Interviewer: The target is angiopoietin-1-like, from Ostreidae: MDISEGGWTVIQNRFNGSLDFNRNWTDYKNGFGSPIGEYWIGNEVIYELTKNLSNFLHVTIMLTNVISLFQQYETLSIANELDNYILYLVGNSSGTLGDRMIKVPSGGKLNGMRFSTKDRDNDRHPGSCANKHLGGWWHNSCHDLYGSSSWIQPWYPKIGGGALIRETVMMVKRSYGKTTRSKSVSRNGRGNLLFWIFLQEL

The starting nanobody is: QVQLVESGGGLVQPGRSLRLSCAASGYKLSSAIVAWYRQAPGKQRELVASIIDDDQTVYADSVKGRFTISRDNGKNTVYLQMNSLKPEDTAVYYCNVIVKNYWGQGTQVTVSS

A model of the two together, with the target as the first chain:
């Protein structure tokens, strides 16, 4: 899957478990891994992509039986580091995975949650969900199975286990005709963003 | 044309309450994520509270338990109820529609003896 295919930017790619996703805050902030392998693009890059511009969020999971499942959210935004990269999802979603981020029937909503890592606990659980489930994410409470494994929260219960997952991809894409971002604002970090995207493709 | 108008600011003594209002025209707030930000002199603008839907809210740690964000869809208005005000709450308070980047002009809150 190409980072810039059709204007999509890959923010997470996982396909063989070779990269450790149980990382600290600084690594999730700056990004880790390689564009030709597994990686997390970095929370600062996600913030810059989404702070003043509407972006679709697309999540794809390929199972070991080659069934591909997806969920697409109309708009993703995250807050800056000062606000702990709070997750904001605006509008509805559609797809074959089901919504596990906005309107979760079990009450484990992720919309509005702060990002947490093993060294920075911002979840609603008394203990650290990121430490318990070995990965950075917008953890809410880890009393349920939704917080299991660093592979694909929150869709673990839908899929029935991490062993059935072959690949996961998270991508964002600018929404057409809906942005209020000024051209001067859109150029803030634009060169840096293009540089990051180019490096990720290599 | 979208407009957000904040009101309800003023000068109050510590321990008192104020209710800020953010009324919108040209945009329906019922389907939006709306936030209150504040900026004190010499400080960066910071999140105070956001309302994602009727049962999902986010608060800064410094205001949790004292401030309540709410929405009245019939009036297309979002409120910030500020109880037990402290001098450190003194700031200009701004209403913002997250992602759409619509901002109001701000309303001054001053908490002083």
């Amino acid at each position: 899957m190409d980072i810039s295919e059709g204007g999509w930017t890959v923010i997470q790619n996982r396909f063989n478990g070779s990269l450790d996703f149980n990382r600290n805050w600084t690594d999730y902030k700056n990004g880790f891994g390689s564009p030709i392998g597994e990686y997390w693009i970095g929370n600062e890059v996600i913030y810059e992509l989404t702070k003043n511009l509407s972006n679709f969020l697309h999540v794809t999971i390929m199972l070991t039986n080659v069934i591909s499942l997806f969920q697409q959210y109309e708009t993703l935004s995250i807050a800056n580091e000062l606000d702990n990269y709070i997750l904001y999802l605006v509008g509805n979603s559609s797809g074959t995975l089901g919504d596990r981020m906005i309107k979760v029937p079990s009450g484990g909503k992720l919309n509005g949650m702060r990002f947490s890592t093993k060294d920075r606990d911002n979840d609603r659980h008394p203990g650290s969900c990121a430490n318990k489930h070995l990965g950075g994410w917008w953890h809410n409470s880890c009393h349920d199975l939704y917080g299991s494994s660093s592979w694909i929260q929150p869709w673990y219960p839908k899929i029935g286990g991490g062993a059935l997952i072959r690949e996961t991809v998270m991508m964002v894409k600018r929404s057409y005709g809906k942005t209020t971002r000024s051209k001067s604002v859109s150029r803030n970090g634009r060169g840096n963003l293009l540089f990051w995207i180019f490096l990720q493709e290599l | 044309q979208v407009q957000l108008v904040e009101s309800g600011g003023g000068l109050v003594q510590p321990g008192r309450s104020l209710r800020l209002s953010c009324a919108a025209s040209g945009y329906k707030l019922s389907s939006a994520i709306v936030a209150w930000y504040r900026q004190a002199p010499g400080k960066q603008r910071e999140l105070v509270a956001s309302i994602i839907d009727d049962d999902q809210t986010v608060y800064a740690d410094s205001v949790k338990g004292r401030f309540t964000i709410s929405r009245d869809n019939g009036k297309n208005t979002v409120y910030l109820q500020m109880n037990s005000l402290k001098p450190e709450d003194t700031a200009v308070y701004y209403c913002n529609v997250i992602v759409k980047n619509y901002w109001g002009q701000g309303t001054q809150v001053t908490v002083s003896s």

Designer: Every structure and binding effect discussed here is predicted, not measured.

Interviewer: What does I98P do in the binder's CDR3?

Designer: It scores far below the starting design. Ile98 rests against the target's Tyr88, and with proline no reliable pose emerges. Proline may both remove that hydrophobic contact and distort the loop.

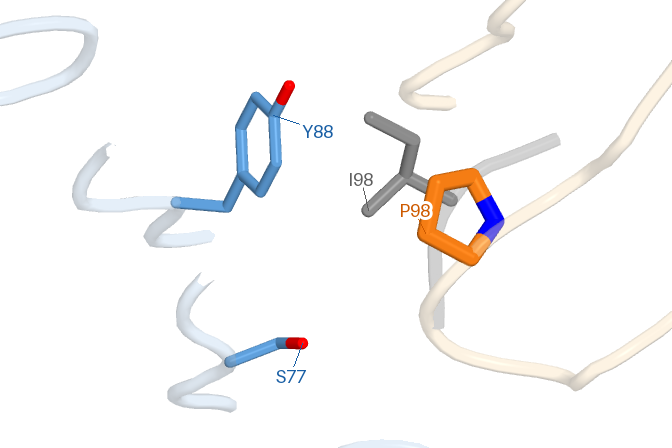
I98P near target Ser77 and Tyr88, with the old side chain gray, the new one orange and target residues blue. Dashes in these pictures mark polar contacts in a single prediction; the text follows the consensus of the predictions, so the two can differ.

Interviewer: And S50F in CDR2, with N101L in CDR3?

Designer: The predicted effect is strongly negative. Ser50 hydrogen-bonds to target Tyr88, and Asn101 to target Asn52. Neither new side chain can form such bonds, which may explain why the binder cannot be placed with confidence.

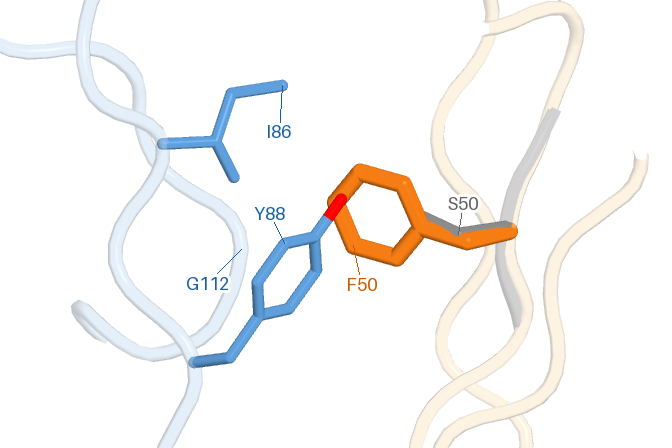
S50F overlaid on the earlier pose, near target Ile86, Tyr88 and Gly112.

Interviewer: What about S31N in CDR1?

Designer: It scores about level with the start, which remains the running best. Either residue only grazes target Val90. Binder Asp53 loses its salt bridge to target Lys109, at no evident cost.

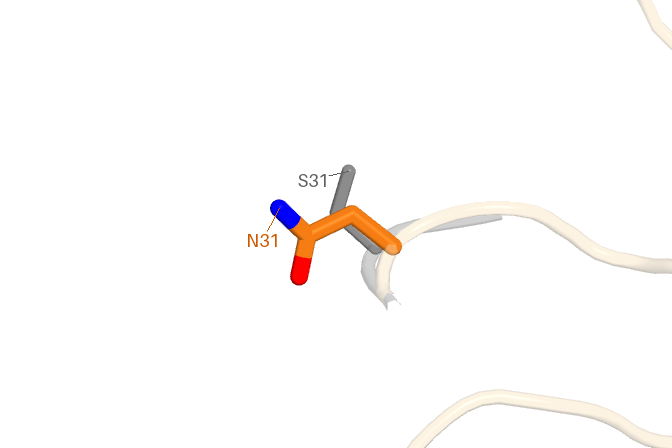
S31N, with no target residue near enough to draw.

Interviewer: How about V34M in CDR1, together with N101G?

Designer: The pair is expected to enhance affinity and becomes the running best. Position 34 has no steady target contact either way. Gly101 gives up the hydrogen bond to target Asn52, and the Asp53 salt bridge goes, but binder Val99 gains a backbone-to-backbone hydrogen bond with target Leu53. Glycine's flexibility may let CDR3 settle closer, though Met34 could also contribute.

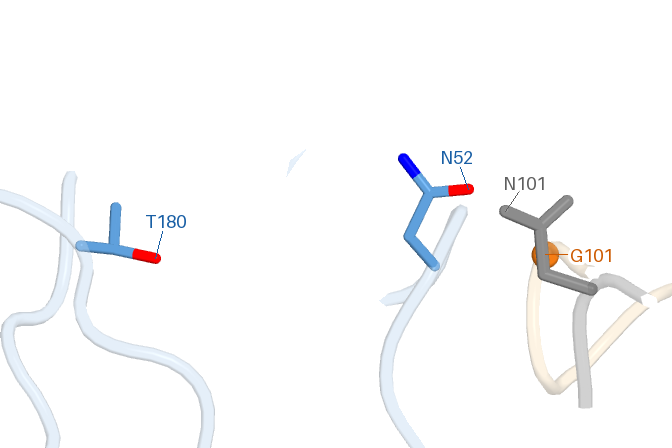
N101G near target Asn52 and Thr180.

Interviewer: On that background, what do I98Q and K100W do in CDR3?

Designer: They underperform badly in silico, leaving no dependable pose. Ile98 lies against target Tyr88, while Lys100 only brushes target Asn52, Ser54 and Tyr176. Polar glutamine may suit the aromatic ring poorly, or tryptophan may crowd the loop.

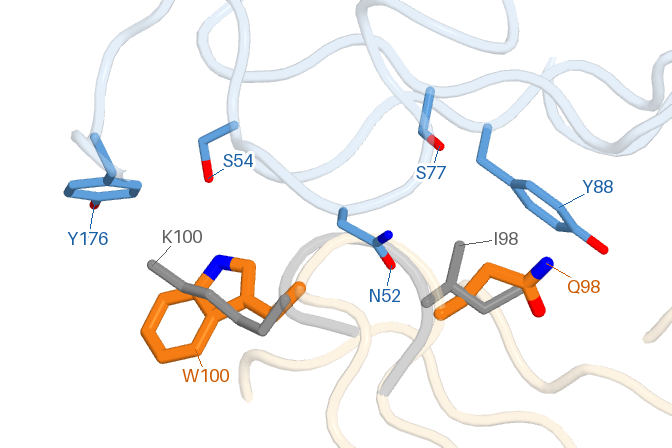
I98Q and K100W overlaid on the earlier pose, near target Asn52, Ser54, Tyr88 and Tyr176.

Interviewer: And I98V with K100T?

Designer: That design scores below the running best. Val98 still meets target Tyr88, while Thr100 keeps only a faint contact with target Asn52. The shorter side chains may cover less surface, but their effects cannot be separated.

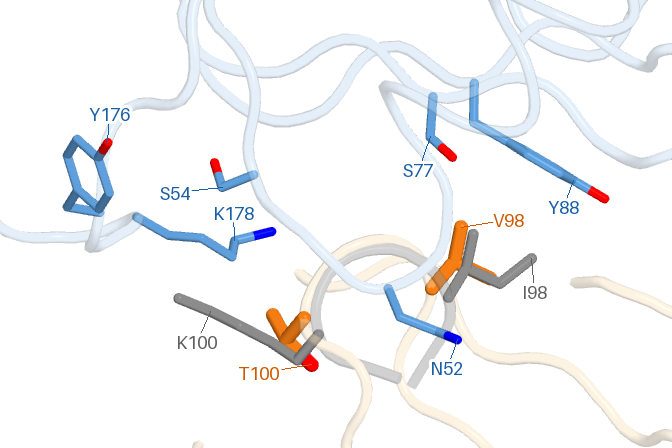
I98V and K100T near target Asn52, Ser54, Tyr88 and Tyr176.

Interviewer: What happens with K100W and G101Q?

Designer: They are predicted to destabilize the complex greatly. Lys100 and Gly101 touch the target only lightly, around its Asn52, yet replacing them leaves the pose uncertain. Added bulk or lost flexibility could disturb the neighbouring backbone bond.

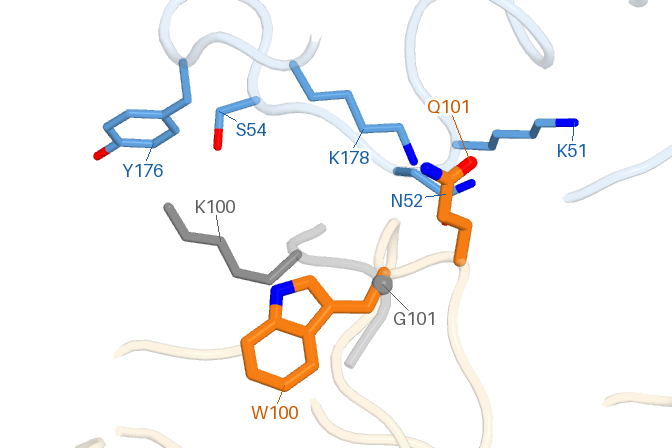
K100W and G101Q overlaid on the earlier pose, near target Asn52, Ser54 and Tyr176.

Interviewer: In CDR2, what about I52A with Y59E?

Designer: The design falls far below the running best, with no trustworthy pose. Ile52 sits against target Tyr88 and Asn111, a surface alanine probably cannot cover. Tyr59 bonds to target Arg114 through its backbone, so that contact says little about glutamate's effect.

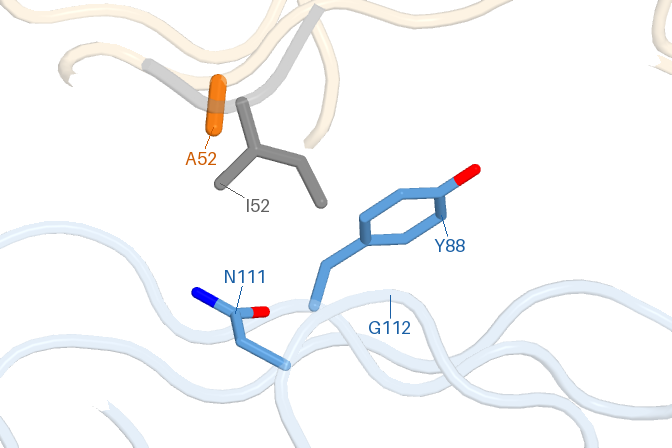
I52A overlaid on the earlier pose, near target Tyr88, Asn111 and Gly112.

Interviewer: And I33S in CDR1, with S50Y?

Designer: These are expected to reduce affinity sharply, and the binder's placement becomes unclear. Ile33 covers target Tyr88 and Val90, and Ser50 bonds to that same tyrosine. Serine at 33 may strip away hydrophobic packing, while tyrosine at 50 may be too large.

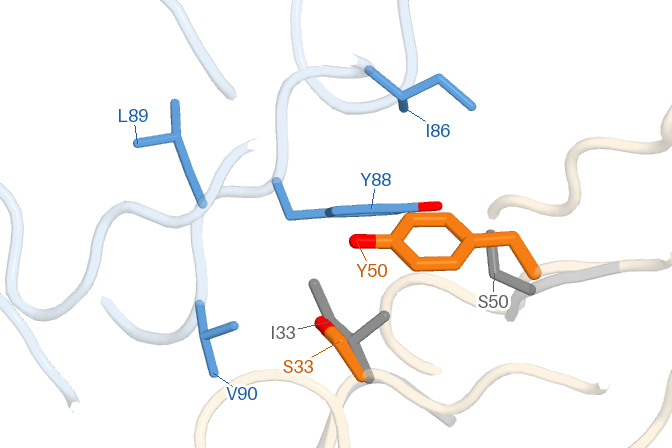
I33S and S50Y overlaid on the earlier pose, near target Ile86, Tyr88 and Val90.

Interviewer: What if S50Y comes with K100M?

Designer: Again the predicted effect is strongly negative, without a credible pose. Lys100 has only glancing contacts to lose, whereas Ser50 both touches and bonds to target Tyr88. Every design with a ring at 50 fares badly, suggesting limited room, although none isolates that substitution.

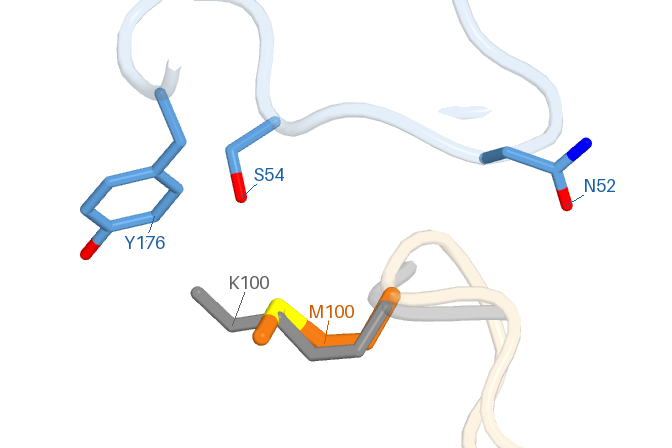
K100M overlaid on the earlier pose, near target Asn52, Ser54 and Tyr176.

Interviewer: How do I52Y and Y59L fare?

Designer: They underperform by a wide margin in silico, and no pose is convincing. Tyrosine's hydroxyl may fit poorly where Ile52 meets target Tyr88 and Asn111. Alternatively, losing the binder's Tyr59 ring may shift the backbone that bonds to target Arg114.

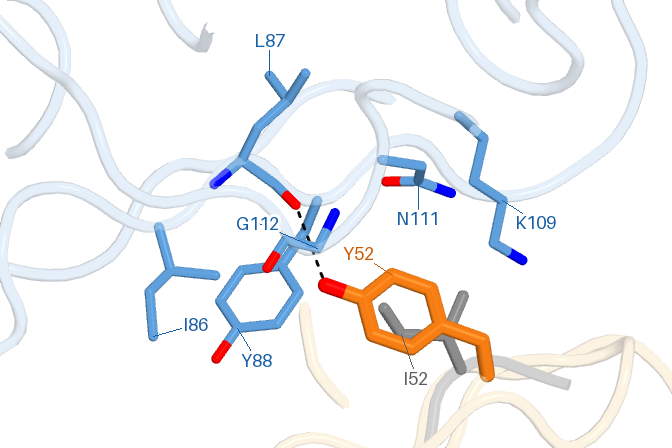
I52Y near target Tyr88, Lys109, Asn111 and Gly112.

Interviewer: What does V99A do in CDR3?

Designer: It is predicted to stabilize the complex greatly and is carried into the running best. Val99 presses against target Ser54, Thr75 and Val90, with a backbone bond to target Leu53. Ala99 sheds that packing, and its backbone bonds to target Ser54 instead. The smaller side chain probably lets the two backbones pair more comfortably.

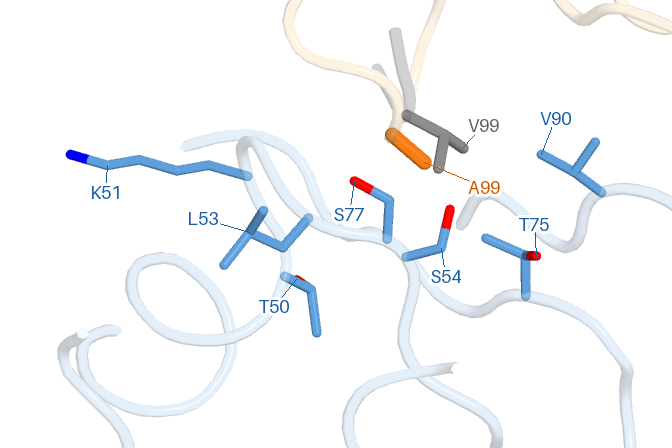
V99A near target Leu53, Ser54, Thr75 and Val90.

Interviewer: From there, what about I33L with A99G?

Designer: The pair scores far below the new running best. Leu33 still contacts target Tyr88 and Val90. Gly99 keeps a bond to target Ser54 but loses the backbone pairing. Binder Gln56 also loses its bond to target Asn111, though binder Asp53 regains its salt bridge. Glycine may be too mobile here, or leucine's shape may shift the binder.

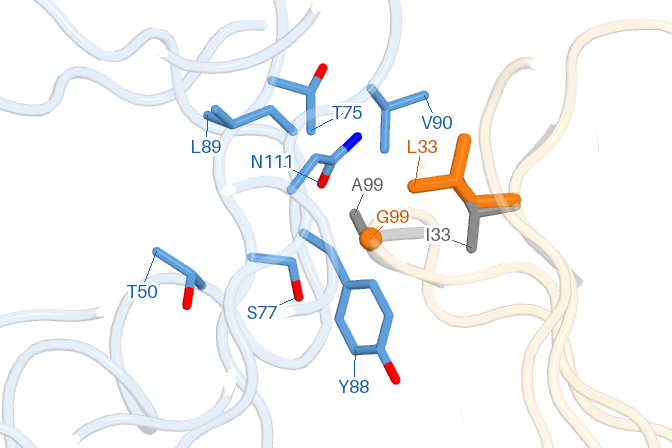
I33L and A99G near target Thr75, Tyr88, Val90 and Asn111.

Interviewer: And V58T in CDR2, with A99S?

Designer: A large reduction in affinity is expected. Thr58 lies against target Gly112 as valine does, but Ser99 loses the bonds to target Ser54 and merely skims its surroundings. A hydroxyl may be poorly accommodated where alanine's methyl fits, though threonine's polarity could cost something too.

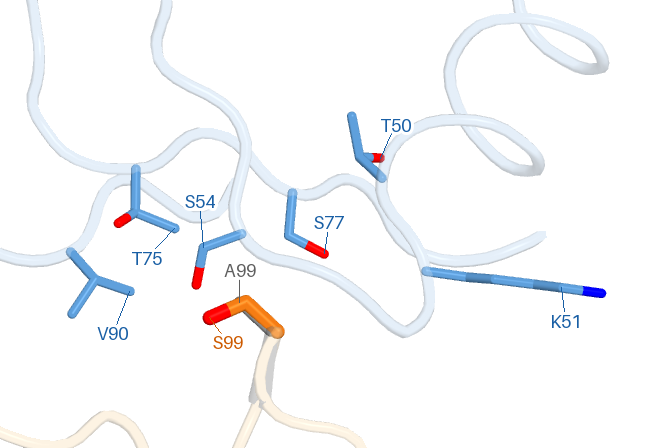
A99S near target Ser54, Thr75, Ser77 and Val90.

Interviewer: What comes of I33L with V58I?

Designer: The predicted effect is heavily negative. Leu33 keeps the same partners, Ile58 reaches target Ile86 as well as Gly112, and binder Glu46 loses contact with target Leu82. These contacts hardly explain so large a drop. Both designs with Leu33 fare badly, hinting that isoleucine's branching matters there.

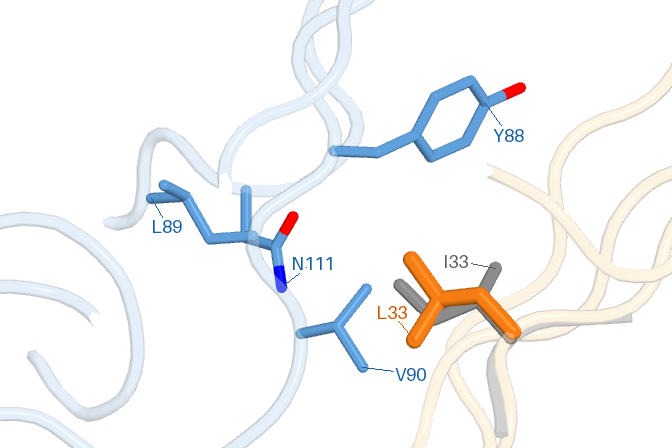
I33L near target Tyr88, Leu89 and Val90.

Interviewer: How about V58N with A99L?

Designer: They are predicted to destabilize the complex severely, leaving no reliable pose. Leucine may be too big for the backbone at 99 to reach target Ser54, and asparagine puts a polar group where valine meets target Gly112.

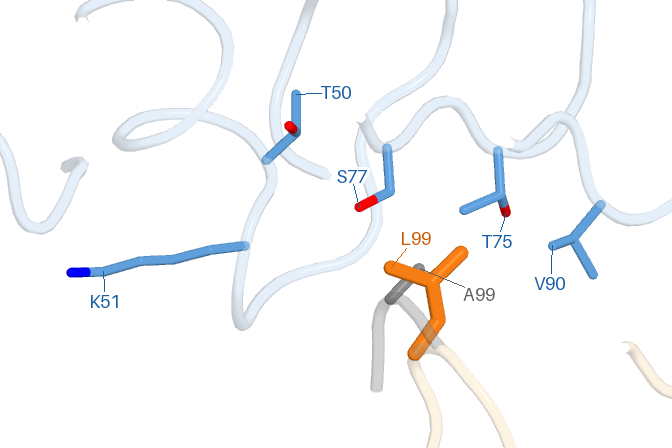
A99L near target Thr75, Ser77 and Val90.

Interviewer: And I52F with V58I?

Designer: This design outperforms the running best in silico and replaces it. Phe52 keeps target Tyr88 and Asn111 and adds Gly112, while Ile58 moves from that glycine to target Ile86 and Tyr88. Target Lys109 gains a salt bridge from binder Asp54 and a hydrogen bond from binder Gln56. The larger hydrophobic pair may enclose the tyrosine more fully, but neither substitution can be credited alone.

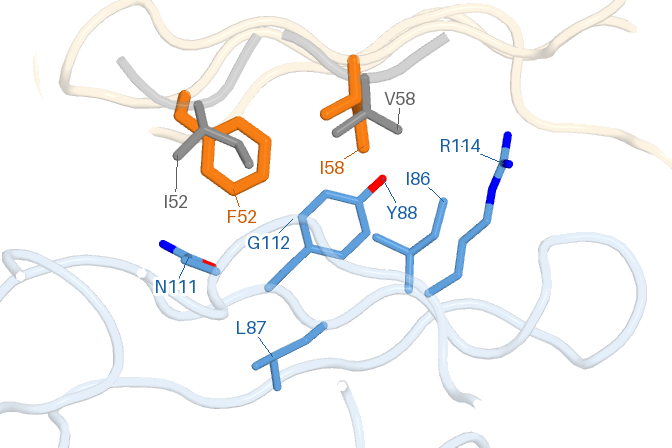
I52F and V58I near target Ile86, Tyr88, Asn111 and Gly112.

Interviewer: What about F52L with A99L?

Designer: It scores far below the running best, and its pose is unresolved. Leu52 lacks the flat ring that meets target Tyr88, Asn111 and Gly112, while Leu99 may again obstruct backbone pairing with target Ser54.

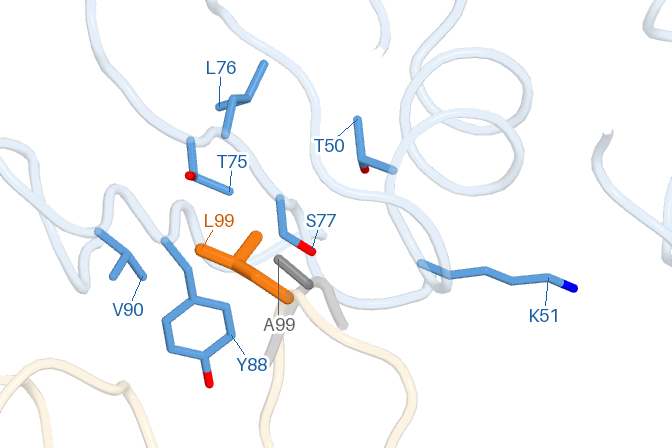
A99L near target Thr75, Ser77, Tyr88 and Val90.

Interviewer: Which design is best overall?

Designer: The one carrying V34M, I52F, V58I, V99A and N101G. It scores far above the start, with a confidently predicted interface: QVQLVESGGGLVQPGRSLRLSCAASGYKLSSAIMAWYRQAPGKQRELVASIFDDDQTIYADSVKGRFTISRDNGKNTVYLQMNSLKPEDTAVYYCNVIAKGYWGQGTQVTVSS

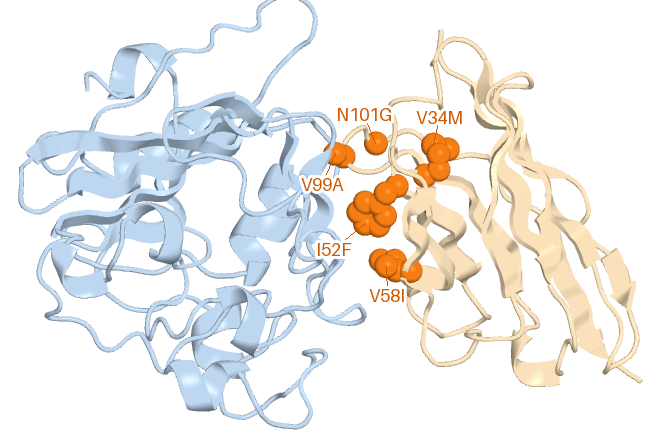
The final complex, with the target pale blue, the binder pale orange and side chains that differ from the start as orange spheres.

Interviewer: So what does this target want from a binder?

Designer: The predictions favor a hydrophobic collar around the target's Tyr88, extending to its Ile86 and Val90. The binder supplies Ile33, Phe52, Ile58 and Ile98, with small Ser50 hydrogen-bonding to the tyrosine.

They also favor small CDR3 residues that allow backbone pairing: Ala99 with target Ser54, and Gly101 with target Asn52. Alanine at 99 is the only gain traced to a single substitution.

Polar contacts complete the modelled interface. Binder Asp54 and Gln56 engage target Lys109, and binder Lys100 bonds to target Ser54. From the framework, Asp61 forms a salt bridge with target Arg114, and the Leu47 backbone bonds to target Asp83.

The predictions disfavor proline at 98. With less certainty, because the substitutions come in pairs, they argue against rings at 50, tryptophan at 100, glycine, serine or leucine at 99, polar residues at 58, and replacing Ile33, Tyr59 or Ile98.